# Designing a minibinder against a Clostridium DUF1934 domain-containing protein

The binder covers a surface of the Clostridium DUF1934 domain-containing protein where strands carry tyrosine, leucine and methionine side chains. Several loops and a short helical stretch border this largely nonpolar patch and offer backbone groups for hydrogen bonding.

Target sequence: MKKKAIITVKSNASMDDNKLIEVISPGEFYIEDDEFRVEYDETEISGMEGTKTIIFIRNNSFTLERKGSTTTKMDFKKRMKSTSLYKTPYGILKLNVDTKSLDINMSENGGTIDVKYSMGMEGQIAMNTNLVVDIKVNDK

Starting design, a 63-residue minibinder: PVREIIRGNKVRIVGKNGLEVEFISQQEQWQFLIEYQPLKYQKILKKLGVKNFDDIEIEYEPN

Structure prediction before any mutation:
Amino acid sequence: MKKKAIITVKSNASMDDNKLIEVISPGEFYIEDDEFRVEYDETEISGMEGTKTIIFIRNNSFTLERKGSTTTKMDFKKRMKSTSLYKTPYGILKLNVDTKSLDINMSENGGTIDVKYSMGMEGQIAMNTNLVVDIKVNDK
Amino acid sequence: PVREIIRGNKVRIVGKNGLEVEFISQQEQWQFLIEYQPLKYQKILKKLGVKNFDDIEIEYEPN
Repeated sequence: MKKKAIITVKSNASMDDNKLIEVISPGEFYIEDDEFRVEYDETEISGMEGTKTIIFIRNNSFTLERKGSTTTKMDFKKRMKSTSLYKTPYGILKLNVDTKSLDINMSENGGTIDVKYSMGMEGQIAMNTNLVVDIKVNDK
Repeated sequence: PVREIIRGNKVRIVGKNGLEVEFISQQEQWQFLIEYQPLKYQKILKKLGVKNFDDIEIEYEPN
């Protein structure tokens, strides 16, 4: 089942205390058995024009994929550490991702993802991120 | 060669053509590179004469 949605992404990526990044995008919300998926195109405003973002949502985990000008696949699950490849025309960066907290509240009518994670390259200082994804489904 | 000069937490990238860009921290640099404005960061790399991440020589200055 496919529904139109408005996706609001809020990110406080870094110790840059007083600035939140908020991007509002039109997109599509898919309901497939016991899983959800949202898709939307990134824009020049989000800094990733030409990239499609796909979020696969499960009860206790989610996967964020970006495909296009920036390409990555990041897996998030409470208490999970993983490695992601961040692919660009300038090369590939290997990023260590450590999920610190994860709260998913999702239904066929949309919902929220709230994740806190750290991310960095080996041997460098990790960057802490709070990412909130709000999915508002257009029922009509 | 393109040089990335790290002094304390501050990062300065010096291109082959003398252009420079500065970040107040490595966290700000990474925020641009990965999360906030990756395409803008890539345009900066192009202006600095970078073709690949491996072209950048990292230097640490004492402070």

All structures and outcomes here come from computation, so they are plausible predictions that no experiment has checked.

In the starting design, the binder's first helix sets Trp30 against target Met121 and Met127, and Ile34 against target Tyr86, Leu95 and Met119. Pro38 and Leu39 begin its second helix beside target Gly47 and Met48. Further along the binder, Gln42, Leu45, Asn52 and Phe53 gather around target Tyr90. Each trial edits the working design, meaning the best binder so far, and is compared with it.

## Trial 1: Trp30Thr, Gln42Thr and Asn52Arg

With Trp30Thr, Gln42Thr and Asn52Arg, the variant scores far below the starting design. It has no reliable placement on the target, so its contacts are unknown. Threonine probably cannot cover the surface that Trp30 spans around target Met121, but the other edits both replace hydrogen-bond partners of target Tyr90 and may share the blame.

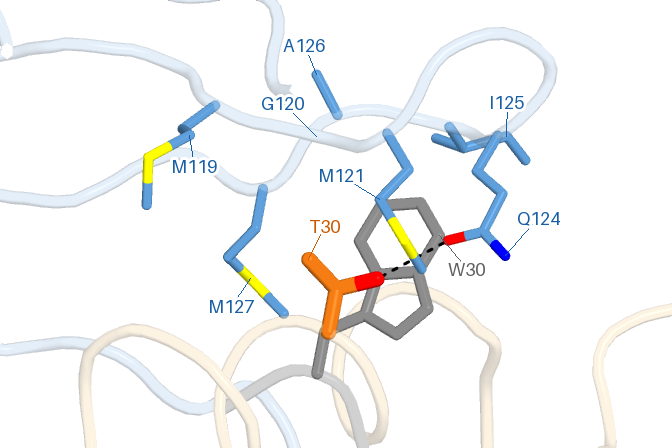
Trp30Thr, with the old side chain in gray, the new one in orange and target residues, including Met121, Gln124 and Met127, in blue. Dashes in these pictures mark polar contacts in a single prediction; the text follows the consensus of the predictions, so the two can differ.

## Trial 2: Phe53Val

Phe53Val alone is predicted to bind far worse. Phe53 lies against target Tyr90, Gly91 and Leu93, with a backbone hydrogen bond to that tyrosine, whereas the variant finds no convincing position. A short, branched valine probably cannot reach across the surface that the ring covers.

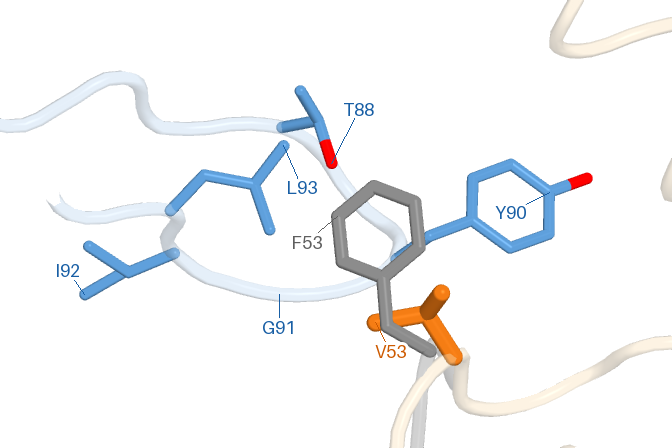
Phe53Val, laid onto the earlier design's pose, beside target Tyr90, Gly91 and Leu93.

## Trial 3: Trp30Ser and Lys51Leu

Trp30Ser with Lys51Leu scores far below the working design. No dependable complex emerges. Lys51 only grazes target Pro89 and Tyr90, while Trp30 packs broadly and hydrogen-bonds to target Gln124. That makes the small, polar serine the likelier cause, although the edits are not separated.

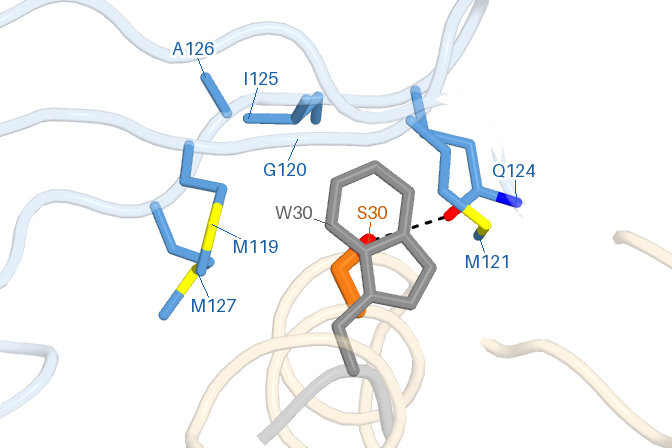
Trp30Ser near target Gly120, Met121, Gln124 and Met127.

## Trial 4: Gln42Phe

Gln42Phe is predicted to bind better and is carried forward. The phenylalanine keeps the glutamine's packing and backbone hydrogen bond with target Tyr90, and adds contact with target Thr70, Thr88 and Pro89. Its ring appears to fill a space between the target's loops that the slimmer, polar side chain leaves open.

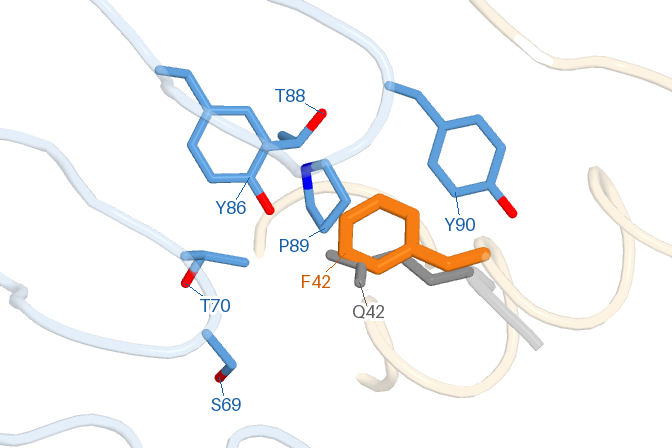
Gln42Phe among target Thr70, Thr88, Pro89 and Tyr90.

## Trial 5: Glu35Arg

Glu35Arg scores about level with the working design and is not kept. Glu35 rests against target Met119 and Met127, while arginine instead hydrogen-bonds to target Ser11 and Thr129. Binder Pro38 also loses touch with target Thr70. The new polar contacts may roughly repay the lost packing.

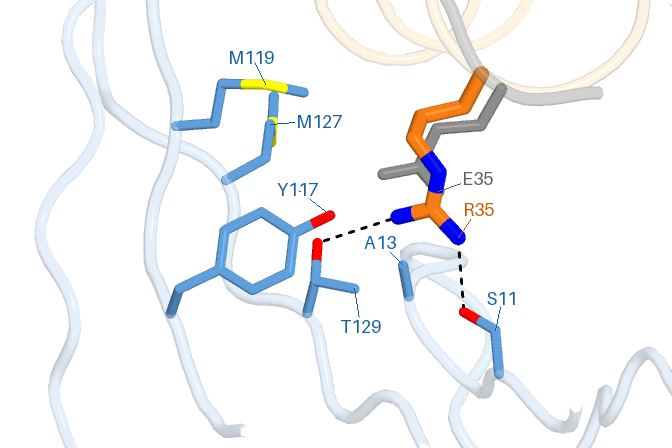
Glu35Arg with target Ser11, Met119, Met127 and Thr129.

## Trial 6: Gln27Val, Leu33Phe and Lys51Arg

Together, Gln27Val, Leu33Phe and Lys51Arg score below the working design. Val27 gains packing against target Met127, and Phe33 reaches target Leu93 while keeping leucine's contacts with target Tyr86. Arg51 stays peripheral, and binder Glu35 gains a hydrogen bond to target Ser11. These mostly added contacts do not explain the decline.

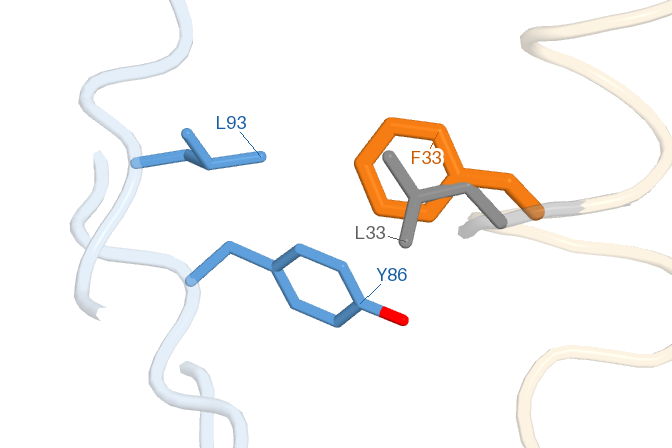
Leu33Phe beside target Tyr86 and Leu93.

## Trial 7: Ile24Lys and Trp30Met

The variant carrying Ile24Lys and Trp30Met scores above the working design, and both edits are kept. Binder position 24 has no lasting contact before or after. Met30 retains tryptophan's packing with target Met121 and Ala126 but gives up target Gly120, Gln124 and Ile125. A flexible nonpolar chain may settle against this loop more easily than a rigid ring, though neither edit can be credited alone.

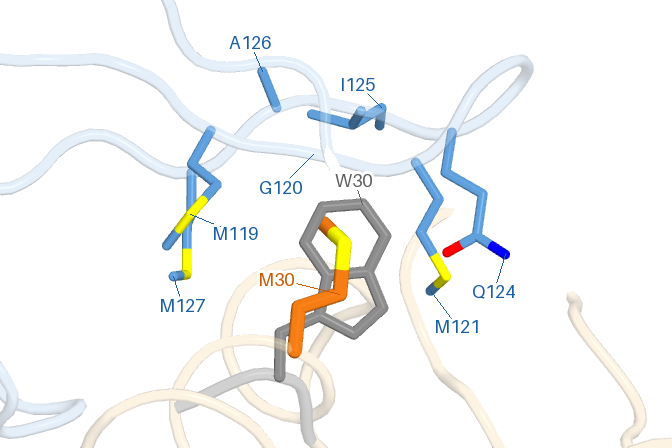
Trp30Met beside target Met121, Gln124 and Ala126.

## Trial 8: Glu28Leu, Met30Phe and Gln31Arg

Predicted binding is far worse with Glu28Leu, Met30Phe and Gln31Arg. In the working design, Glu28 touches target Met15, Met30 meets target Met121 and Ala126, and Gln31 lies against target Ala13, Met15 and Met127. Changing these helix neighbours together leaves no trustworthy arrangement from which to identify the cause.

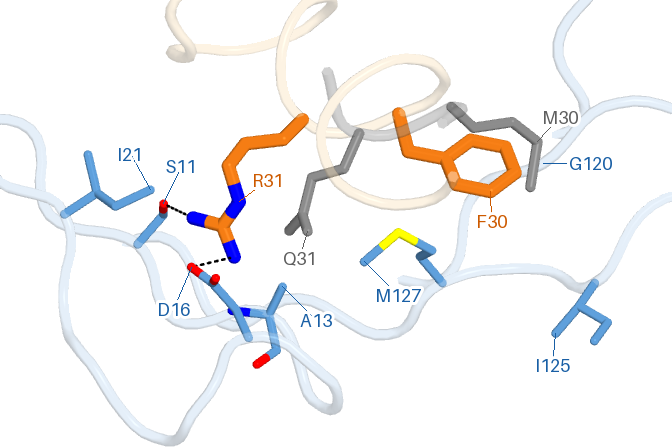
Met30Phe and Gln31Arg with target Ala13, Gly120, Ile125 and Met127.

## Trial 9: Gln27Lys

Gln27Lys leaves predicted binding essentially unchanged, so Gln27 stays. Either side chain leans on target Met127, suggesting that the carbon stem matters more here than the charge at its tip. Nearby, target Met15 exchanges contact with binder Gln31 for contact with binder Phe32.

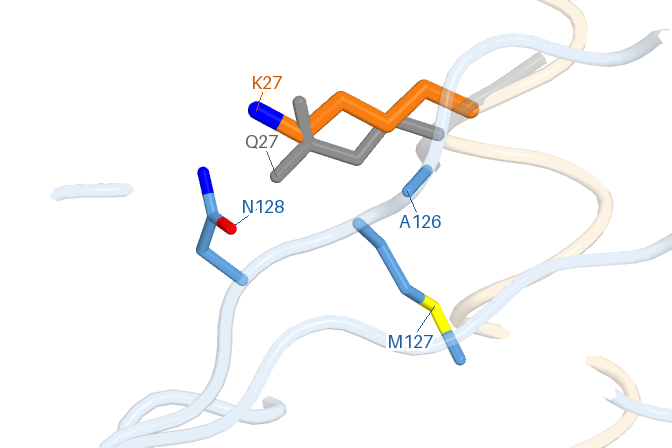
Gln27Lys near target Ala126, Met127 and Asn128.

## Trial 10: Phe53Tyr

Phe53Tyr scores far below the working design. Tyrosine preserves the backbone hydrogen bond to target Tyr90 and the packing with target Tyr90, Gly91 and Leu93, but it hydrogen-bonds to target Thr88 where phenylalanine simply packs. Fitting a hydroxyl into this spot, and stripping away its water, may cost more than the new bond returns.

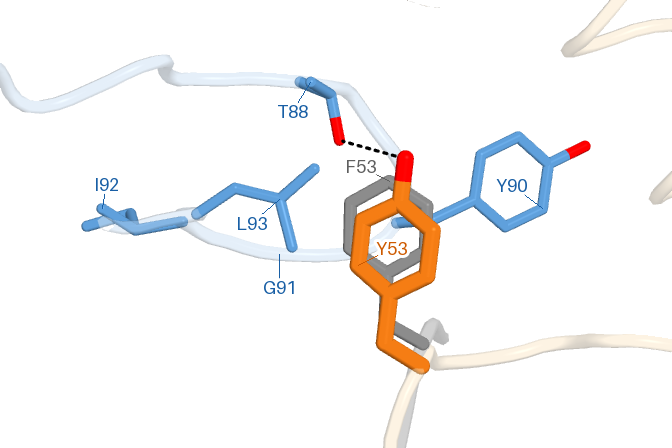
Phe53Tyr with target Thr88, Tyr90, Gly91 and Leu93.

## Trial 11: Gln31Met and Phe53Tyr

Pairing Gln31Met with Phe53Tyr gives a variant predicted to bind far worse. Met31 keeps glutamine's packing partners, and Tyr53 again bonds to target Thr88. Binder Glu35 trades a hydrogen bond to target Thr129 for a salt bridge with target Arg66. Binder Gln37 loses its bond to target Ile45, and binder Leu39 its packing with target Gly47. Phe53Tyr by itself could account for a drop this large.

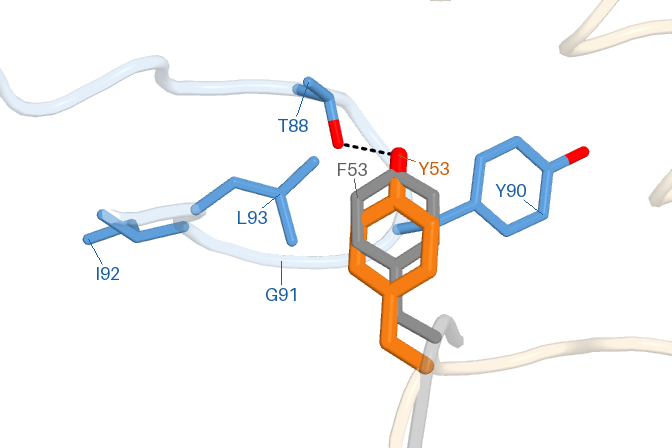
Phe53Tyr beside target Thr88 and the stretch from Tyr90 to Leu93.

## Trial 12: Met30Tyr, Pro38Thr and Val50Trp

Met30Tyr, Pro38Thr and Val50Trp together score far below the working design. The variant cannot be placed with confidence. Any edit could contribute: tyrosine brings a rigid ring to target Met121, threonine replaces a proline seated against target Gly47, Met48 and Thr70, and tryptophan adds bulk where valine only skims target Tyr90.

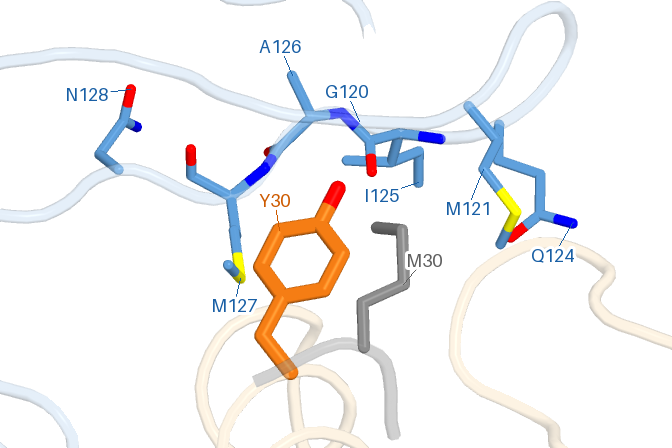
Met30Tyr, laid onto the earlier design's pose, near target Met121, Ala126 and Met127.

## Trial 13: Lys24Glu, Tyr36Asn and Phe53Tyr

The combination of Lys24Glu, Tyr36Asn and Phe53Tyr is predicted to bind worse. Binder position 24 remains off the interface, Asn36 only brushes target Ile21 where Tyr36 packs, and Tyr53 bonds to target Thr88. Binder Gln31 and Gln37 lose their contacts with target Met15 and Ile45, respectively. The contacts leave it unclear why the drop is smaller than with Phe53Tyr alone.

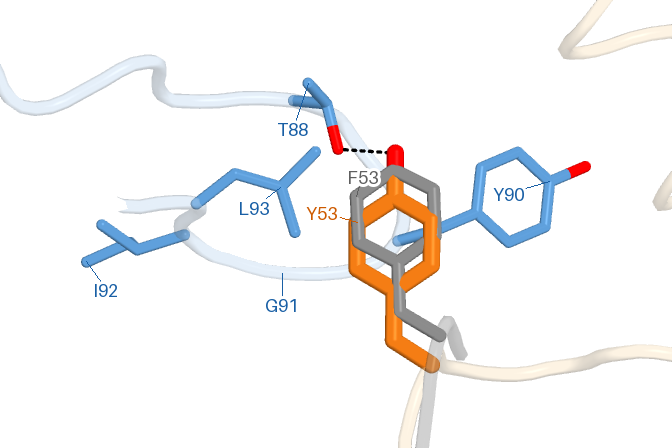
Phe53Tyr near target Thr88, Tyr90 and Leu93.

## Trial 14: Arg7Lys, Gln31Arg and Lys46Glu

With Arg7Lys, Gln31Arg and Lys46Glu, the variant scores above the working design, and all three edits are carried forward. Arg31 keeps glutamine's packing with target Ala13 and Met127, leaves target Met15, and hydrogen-bonds to the backbone of target Asn12 and Asn128. Binder Met30, Phe32 and Tyr36 gain contact with target Gln124, Met15 and Ser14, respectively.

Arginine's long stem and hydrogen-donating tip plausibly suit these backbone carbonyls. Binder position 7 makes no stable contact and position 46 only grazes target Tyr90, but their contributions cannot be excluded. The result also shows that Arg31, present in trial 8, is acceptable in a different setting.

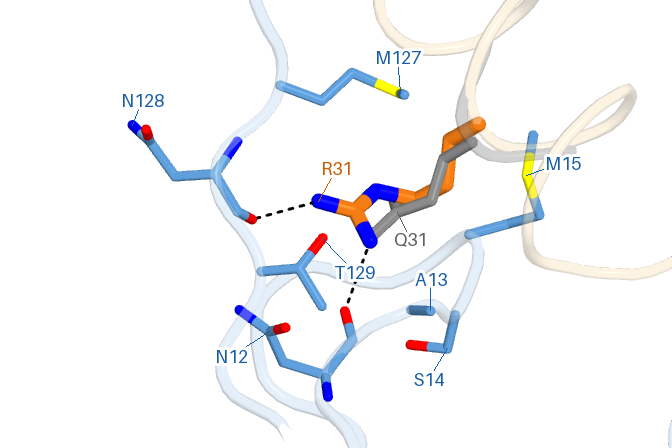
Gln31Arg among target Asn12, Ala13, Met127 and Asn128.

## Trial 15: Arg31Pro and Phe53Tyr

Arg31Pro with Phe53Tyr is predicted to bind far worse. No credible complex results. Proline cannot supply arginine's hydrogen bonds to target Asn12 and Asn128 and is likely to distort the first helix, while Phe53Tyr is already costly alone.

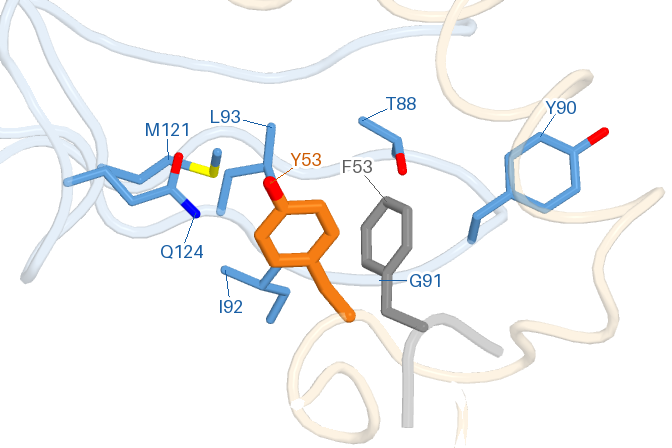
Phe53Tyr with target Thr88, Tyr90, Leu93 and Met121.

## Trial 16: Gln27Tyr, Leu33Lys and Val50Asp

A variant with Gln27Tyr, Leu33Lys and Val50Asp scores far below the working design. Its position on the target is unresolved. Leu33 normally lies against target Tyr86 and Leu93, where burying a charge is probably unfavorable. Replacing Gln27 beside target Ile125, or Val50 near target Tyr90, may also matter.

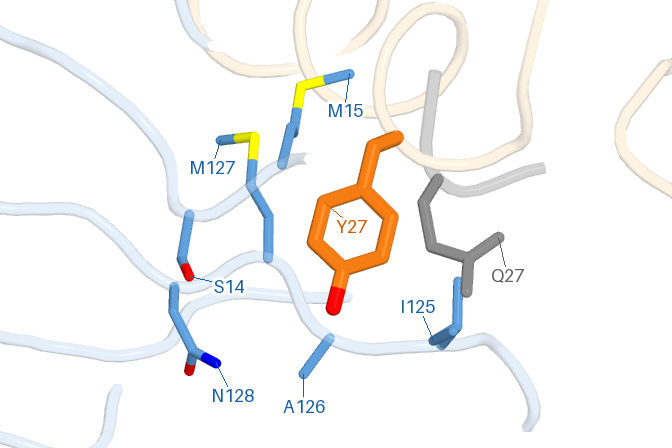
Gln27Tyr near target Met15, Ile125 and Met127.

## Trial 17: Gln26Ile, Leu33Ala and Asn52Pro

Gln26Ile, Leu33Ala and Asn52Pro make predicted binding far worse. With no reliable placement, the causes remain tentative. Alanine lacks leucine's reach toward target Tyr86 and Leu93, and proline may reshape the loop where Asn52 bonds to the backbone of target Tyr90. Gln26 has only a glancing contact with target Gln124 to lose.

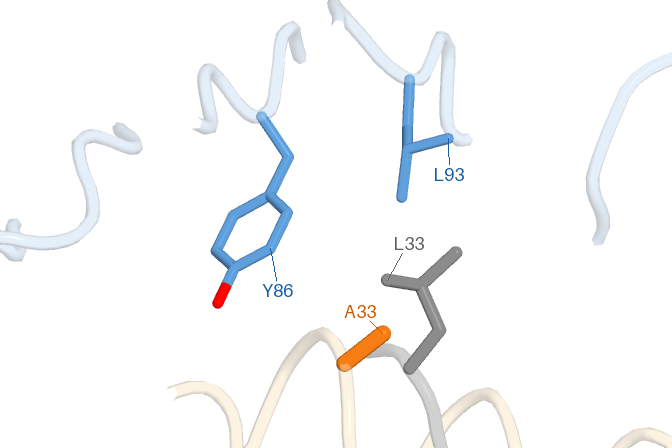
Leu33Ala beside target Tyr86 and Leu93.

## Trial 18: Met30Leu

Met30Leu scores on a par with the working design, which keeps Met30. Both side chains meet target Met121 and Met127, and leucine exchanges target Gln124 for Gly120. The site appears to accept either medium-sized nonpolar residue, with no particular need for sulfur.

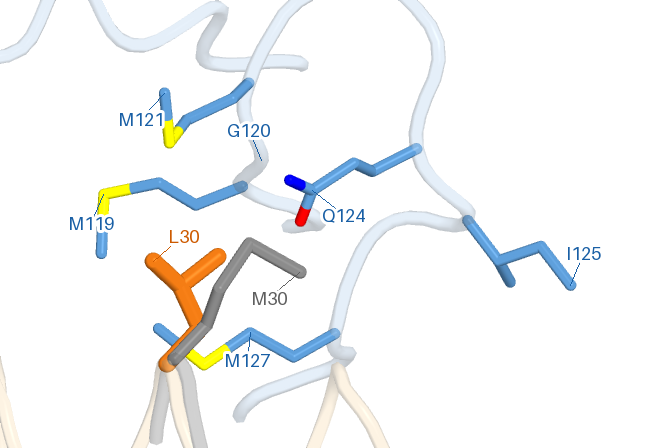
Met30Leu among target Gly120, Met121, Gln124 and Met127.

## Trial 19: Arg31Gly, Val50Asp and Asn52His

Combining Arg31Gly, Val50Asp and Asn52His gives a variant that scores far below the working design. Gly31 loses the hydrogen bonds to target Asn12 and Asn128 and scarcely reaches target Ala13 and Met127. His52 loses the bond to target Tyr90, while position 50 remains marginal. Binder Gln27, Glu28 and Met30 also shed contacts, perhaps because glycine loosens the helix, though the loss cannot be assigned to one edit.

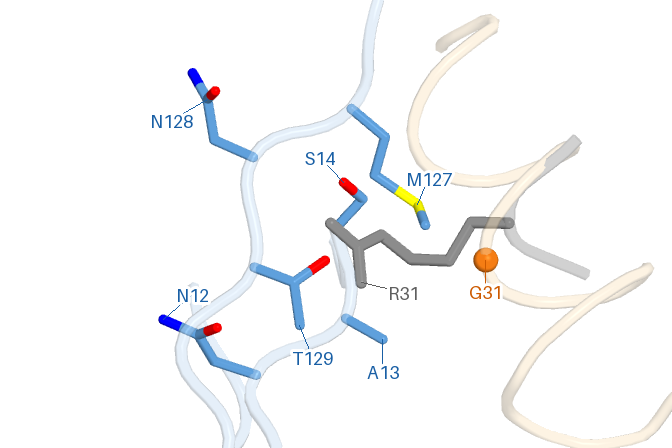
Arg31Gly near target Asn12, Ala13, Met127 and Asn128.

## The resulting design

The best design overall is the variant from trial 14, which is predicted to bind far better than the start and has a confidently modelled interface. It carries Arg7Lys, Ile24Lys, Trp30Met, Gln31Arg, Gln42Phe and Lys46Glu.

Final sequence: PVREIIKGNKVRIVGKNGLEVEFKSQQEQMRFLIEYQPLKYFKILEKLGVKNFDDIEIEYEPN

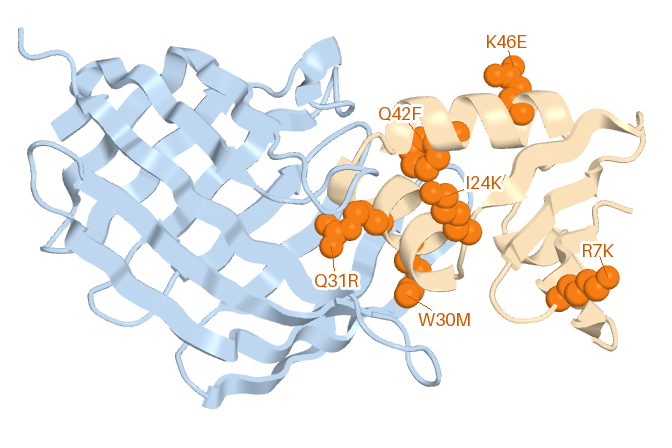
The whole final complex, with the target in pale blue, the binder in pale orange and the side chains that differ from the start as orange spheres.

## What this target wants from a binder

Around target Tyr90, the predictions favor phenylalanine at binder positions 42 and 53, and single edits support both choices. Binder Leu45 adds packing there, and Asn52 bonds to the target backbone.

On the binder's first helix, they favor methionine or leucine at position 30, against target Met121 and Met127. Arginine at 31 and leucine at 33 also appear suitable, though that evidence comes from combined edits. Binder Ile34, Gln37 and Leu39 are never varied, but supply nonpolar packing or bonds to the target backbone, with Tyr36 and Pro38 packing alongside. There is some freedom at binder position 27, which accepts lysine, and position 35, which accepts arginine.

The predictions most clearly disfavor valine or tyrosine at binder position 53. With less certainty, they argue against serine, threonine, phenylalanine or tyrosine at 30, proline or glycine at 31, lysine or alanine at 33, and replacing Asn52. Overall they favor well-fitted nonpolar side chains bordered by hydrogen bonds to the target backbone, and extra bulk or an extra hydrogen bond does not reliably help.